Q: How does a binder grip a surface where greasy leucines lie among acidic side chains? That is the problem at this site on the FAD assembly factor SdhE from Alphaproteobacteria.

Target: MAGHMNRELLLKEVKYRASYRGTLELDNVCRSLLPHLESLDDAELAAIAELLQQGENHLMSWLVEGGDVPEEWQLQVGLVRHFFKNRDKAVA

Starting 89-residue minibinder: MTLDELIEELEKIAEKAEEKLGKESELVKRIRRAIAKGRIFKRLMEEGVDPEEAKEGIRMAYNKLRAYFRKDGSEAAKKAAKALDRFLA

Co-folded model of the target and the binder:
């Protein structure tokens, strides 16, 4: 398992998907991930990448509008919401 | 069984399954998803982020994955299901 190669691609994918969303509100929530990406391991990054591949309407419902989150996404959504709630605090 | 022990066991199962089936195998992907869920759960608990929601989230996620593993029935899937059984017990 070549973690450093796989990790570079994962980082690029997550940075791209977090930075280019279809609405301002979703864009702001997803961009809150950016300061934390280097602290996430490969498994966490892969799981976040899978979440960010879901449809815009689903992500809006789950991350912005407070809709019910399917069980398969609850943990990832919880992490993203956490980063967004704490976006004004120092990154580490 | 602790969360750290579960994750370590699942990583060994995933490595062996990947050697046999390849990284694009749905079974391998599901085992690695269990690992990822555990690591995110660990982070949420360590940071005190809505711990009761995180506990419910991991339990629901692992119940769904365990059901998949039981249906798959392969040696790797049986080992993964048993590991999840021990953690959830």
């Amino acid at each position: 398992m070549a973690g450093h190669m796989n990790r570079e691609l994962l980082l690029k994918e997550v940075k791209y998907r977090a930075s280019y969303r279809g609405t301002l509100e979703l864009d702001n929530v997803c961009r809150s991930l950016l300061p934390h990406l280097e602290s996430l391991d490969d498994a966490e990054l892969a799981a976040i990448a899978e979440l960010l591949q879901q449809g815009e309407n689903h992500l809006m419902s789950w991350l912005v509008e407070g809709g019910d989150v399917p069980e398969e996404w609850q943990l990832q959504v919880g992490l993203v919401r956490h980063f967004f709630k704490n976006r004004d605090k120092a990154v580490a | 069984m602790t969360l750290d022990e579960l994750i370590e066991e699942l990583e060994k199962i995933a490595e062996k399954a990947e050697e046999k089936l390849g990284k694009e195998s749905e079974l391998v992907k599901r085992i690695r998803r269990a690992i990822a869920k555990g690591r995110i759960f660990k982070r949420l608990m360590e940071e005190g982020v809505d711990p009761e929601e995180a506990k419910e989230g991991i339990r629901m996620a692992y119940n769904k994955l365990r059901a998949y593993f039981r249906k798959d029935g392969s040696e790797a899937a049986k080992k993964a299901a048993k590991a999840l059984d021990r953690f959830l017990a």

A: It must cover the nonpolar patch while giving nearby charges a partner or access to water. Every structure and binding effect discussed here is computed, not measured.

Q: The first round mutates the starting binder to F41M/K64H. F41 rests on target L75, and K64 forms a salt bridge with target E72. What happens to binding?

A: It likely goes down. M41 finds no steady partner, and H64 only grazes target E71. Histidine is shorter than lysine and mostly neutral, so the lost charge pair may contribute.

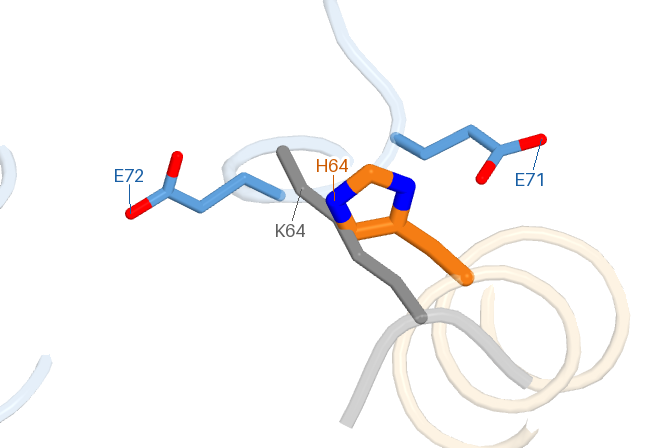
K64H near target E71 and E72, with the old side chain gray, the new one orange and target residues blue. Only one of the repeated predictions is pictured each time, with dashes for its possible hydrogen bonds; some don't hold up in repeat predictions, and the text doesn't count them.

Q: Loop residue V49 touches target H82. Can I order V49L/K64M without losing binding?

A: No, binding likely drops. L49 still meets H82, while M64 leans on target E71 without a charge to offer. Both losses so far remove K64, suggesting that its charge helps, though neither isolates it.

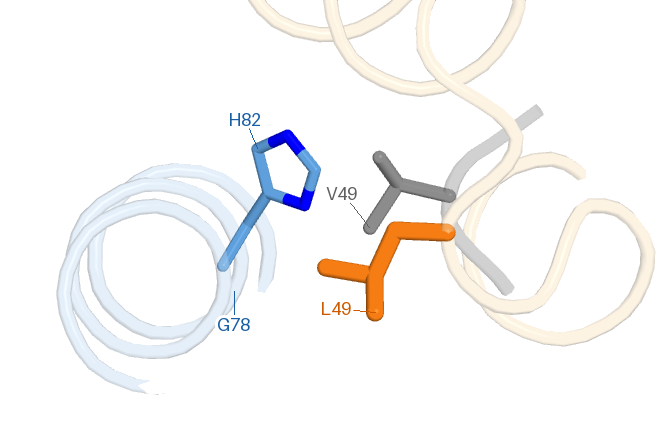
V49L with target G78 and H82.

Q: Tell me whether L44E/E56K affects binding. L44 lies against target L79, and E56 brushes target Q74.

A: It seems to: predicted binding weakens. The binder's new E44 stays against L79 and hydrogen-bonds to its backbone, while K56 has no lasting contact. A carboxylate probably pays to shed water beside that leucine.

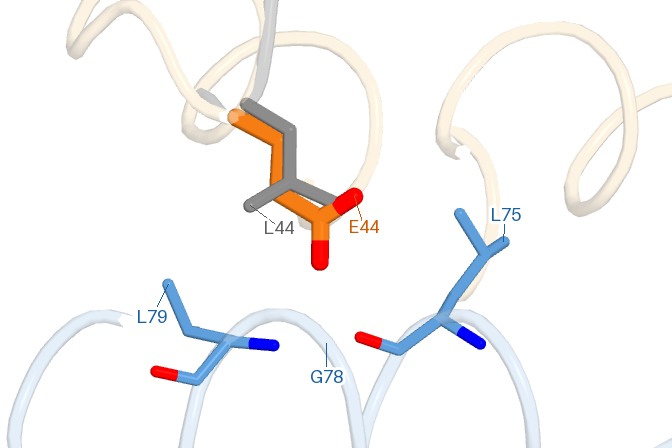
L44E with target L75, G78 and L79.

Q: R33 pairs with target E50. Where does R33Y/L44Q, which also replaces the leucine on target L79, stand against the working design?

A: Far behind in the predictions, with no dependable placement on the target. Losing a salt bridge or a nonpolar contact could each be responsible.

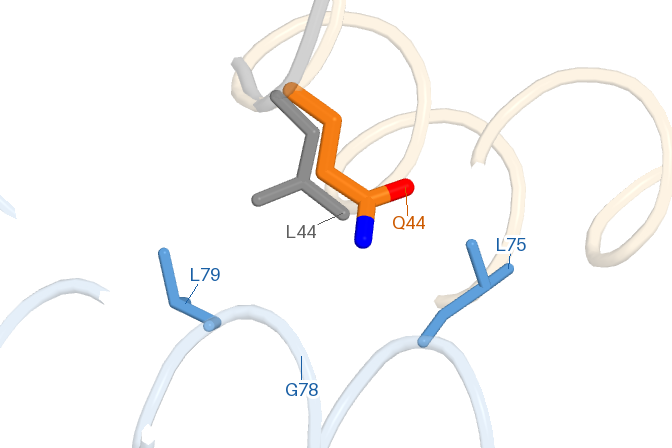
L44Q laid onto the earlier design's pose, with target L75, G78 and L79.

Q: I40, on helix 2, nestles among target E44, L75, Q76 and L79. What does I40L/L44Y do to binding?

A: It likely falls sharply, and the binding arrangement becomes uncertain. Leucine branches differently and tyrosine is bulkier, so shape may matter as well as greasiness.

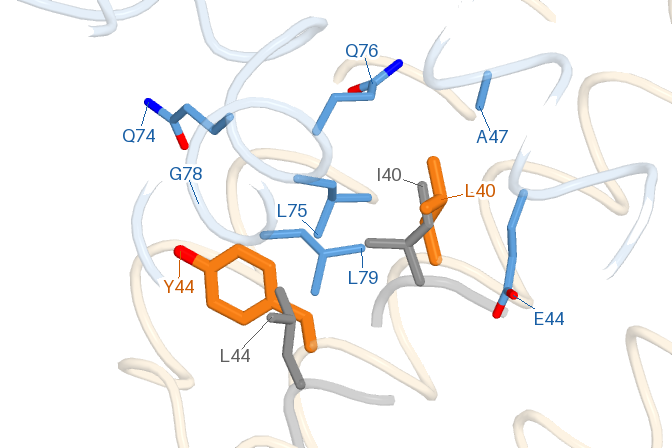
I40L/L44Y with target E44, A47, Q74, L75, Q76, G78 and L79.

Q: A36 sits against target A43. Can I safely combine mutations there and at I40, as A36F/I40V?

A: No, expect a large drop. No reliable complex emerges. Phenylalanine may crowd the alanine contact, and valine may underfill the isoleucine's space.

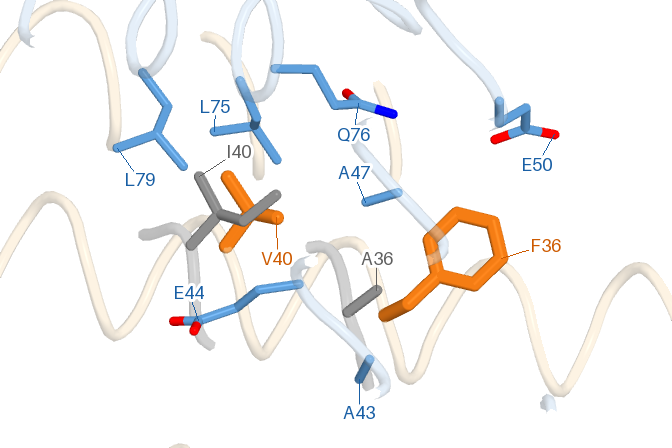
A36F/I40V with target A43, E44, A47, E50, L75, Q76 and L79.

Q: Does I40Q/R86K affect binding? Unlike I40, R86 on helix 4 has no steady target partner.

A: Predicted binding weakens greatly, with no trustworthy docking. A polar amide beside the target's leucines is the likelier cause, though it is not tried alone.

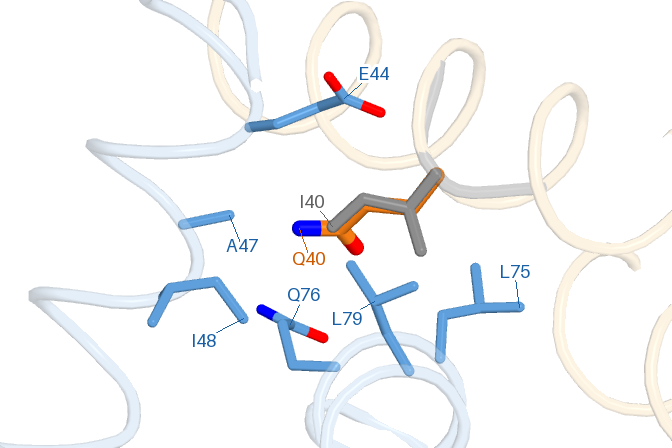
I40Q laid onto the earlier design's pose, with target E44, A47, I48, L75, Q76 and L79.

Q: R43 hydrogen-bonds to the backbone of target S39, lies on target L40 and L79, and pairs with target E44. V49 meets target H82. Where does R43K/V49I stand?

A: Far behind the working design, as computed, and without a settled position. Lysine keeps the charge but lacks arginine's broad hydrogen-bonding head, which may matter. The extra bulk of I49 could also contribute.

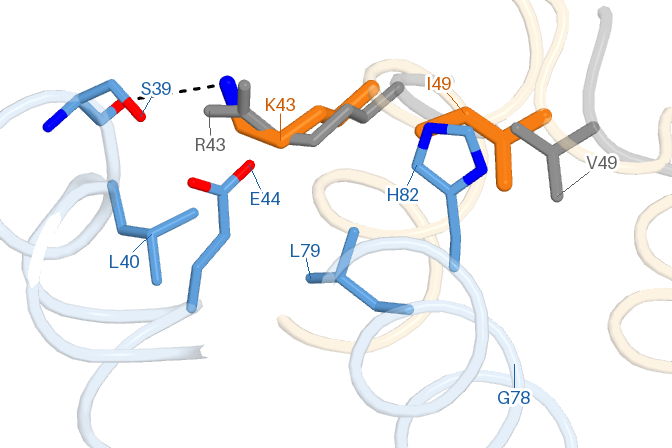
R43K/V49I with target S39, L40, E44, G78, L79 and H82.

Q: E18 on helix 1 has no regular target contact, and A54 on helix 3 skims target L75. What happens with E18A/A54L?

A: Binding likely stays put. A18 remains unengaged, L54 settles against L75, and binder L44 adds contact with target G78 and H82. These contacts do not explain the absence of a gain. The starting binder remains the working design.

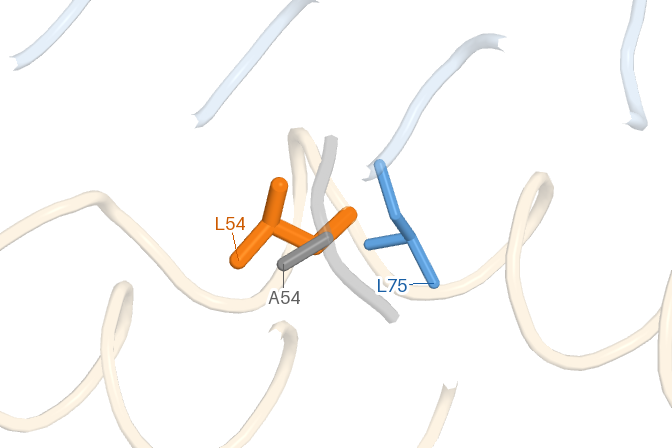
A54L with target L75.

Q: R39 pairs with target D41 and touches target E44, the salt-bridge partner of R43. Can I order R39Y/R43Y without losing binding?

A: No, binding likely drops steeply, and the binder cannot be placed reliably. Neutral rings presumably cannot replace positive charges facing this acidic patch.

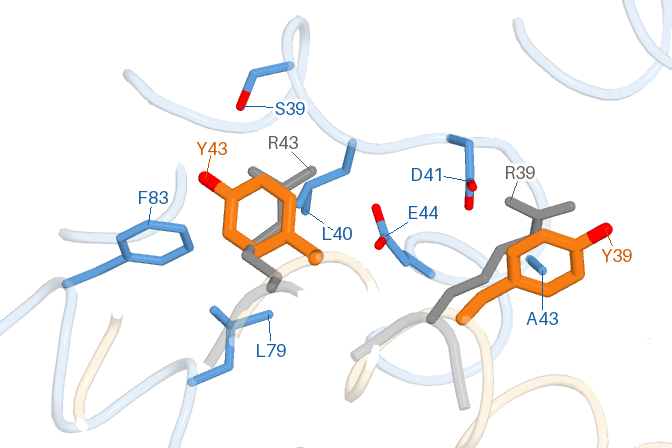
R39Y/R43Y with target S39, L40, D41, A43, E44, L79 and F83.

Q: Binder E47 hydrogen-bonds to target H82, and A36 faces target A43. Tell me whether A36F/E47Q matters.

A: It seems to: modelled binding is much weaker, with no convincing complex. Both A36F variants fare badly, consistent with crowding, though each carries another mutation.

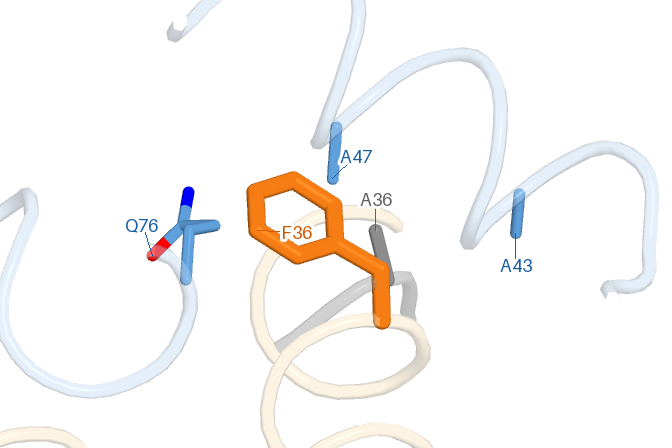
A36F with target A43, A47 and Q76.

Q: On helix 3, G57 just reaches target Q74 and L75, and A61 has no steady contact. Where does G57Q/A61V stand?

A: Far ahead in the predictions, so it becomes the working design. Q57 lies against Q74 and L75, V61 grazes target E71 and L75, and binder I40 gains contact with target A47. The larger side chains may fill spare room, and replacing glycine may steady the helix. Credit belongs to the pair.

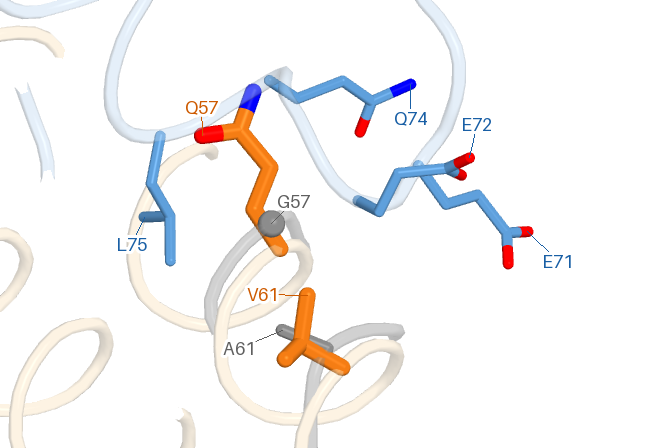
G57Q/A61V with target E71, E72, Q74 and L75.

Q: Now I40 touches target E44, A47 and L75, while L44 touches target L75 and L79. What happens with I40L/L44F?

A: Binding likely goes far down, leaving no clear docking position. As with I40L/L44Y, altered branching plus a ring may fit poorly, even without tyrosine's hydroxyl.

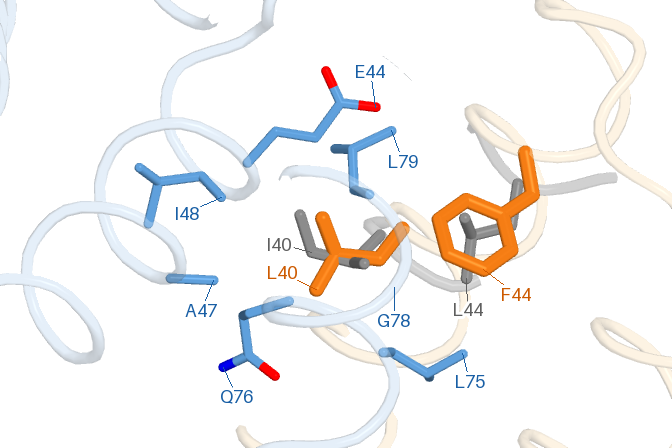
I40L/L44F with target E44, A47, I48, L75, Q76, G78 and L79.

Q: Can I order I40M/R43M without losing binding? It replaces that same isoleucine and the arginine bonded to target S39 and E44.

A: No, a large loss is expected, and the complex is uncertain. Methionine is greasy, but probably reproduces neither isoleucine's compact shape nor arginine's polar bonds.

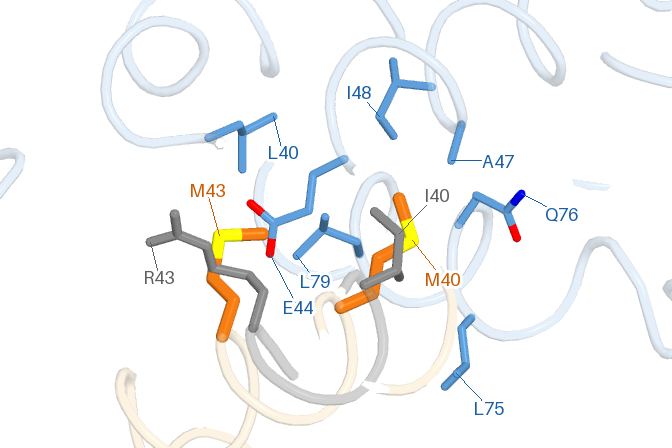
I40M/R43M with target L40, E44, A47, I48, L75, Q76 and L79.

Q: On helix 3, K55 has no lasting target partner, and I58 rests on target L75. Does K55E/I58L affect binding?

A: It seems to: predicted binding improves, and this becomes the working design. E55 stays unengaged and L58 keeps the L75 contact. Binder E47 gains target F83, while F41 and L44 lose L75. The contacts offer no clear explanation, though leucine generally suits helices better than isoleucine.

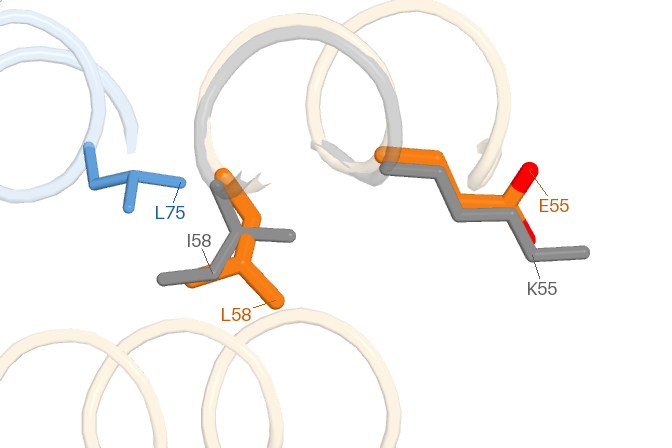
K55E/I58L, in a view that includes target L75.

Q: R39 now pairs with target D41 and touches target A43, while E46 has no steady contact. Where does R39K/E46R stand?

A: Level with the working design, by prediction, so it is not carried forward. K39 keeps the D41 salt bridge and R46 stays unengaged, suggesting that either positive side chain serves at 39. Binder R43 loses its salt bridge to target E44 but gains a hydrogen bond to target S39, with no evident net cost.

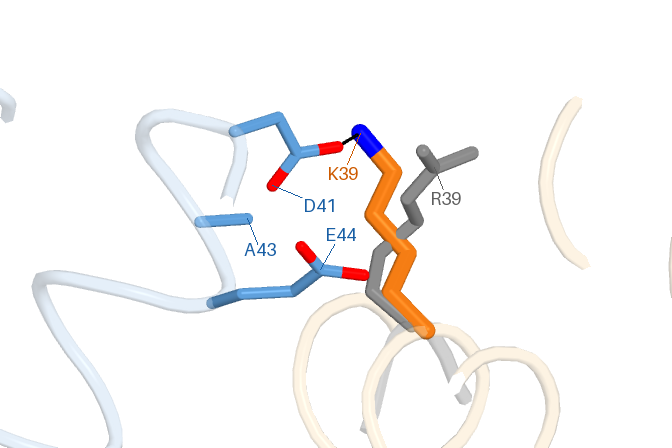
R39K with target D41, A43 and E44.

Q: Which design is best overall?

A: The one carrying K55E/G57Q/I58L/A61V, predicted to bind far better than the start.

Final sequence: MTLDELIEELEKIAEKAEEKLGKESELVKRIRRAIAKGRIFKRLMEEGVDPEEAEEQLRMVYNKLRAYFRKDGSEAAKKAAKALDRFLA

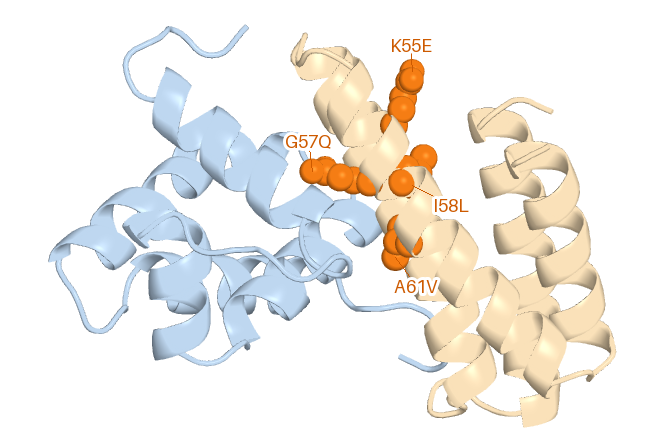
The final complex, with the target pale blue, the binder pale orange and side chains that differ from the start as orange spheres.

Q: What does this target want from a binder?

A: The predictions favor a closely fitted nonpolar center on helix 2: I40 against target A47 and L75, L44 against target L79, and a small A36 opposite target A43. On helix 3, they favor Q57, L58 and V61 around target L75.

Around that center, they favor positive side chains facing the target's acids: R33 at E50, arginine or lysine at 39 for D41, R43 near S39 and E44, and K64 near E71 and E72. Binder K37 hydrogen-bonds to target E72 and Q76, while binder E47 and V49 meet target H82.

They disfavor replacing I40, putting rings or polar groups at 44, adding bulk at 36, exchanging R43 even for lysine, and removing the rim's positive charges. Since mutations always come in pairs, each single-position preference remains an inference.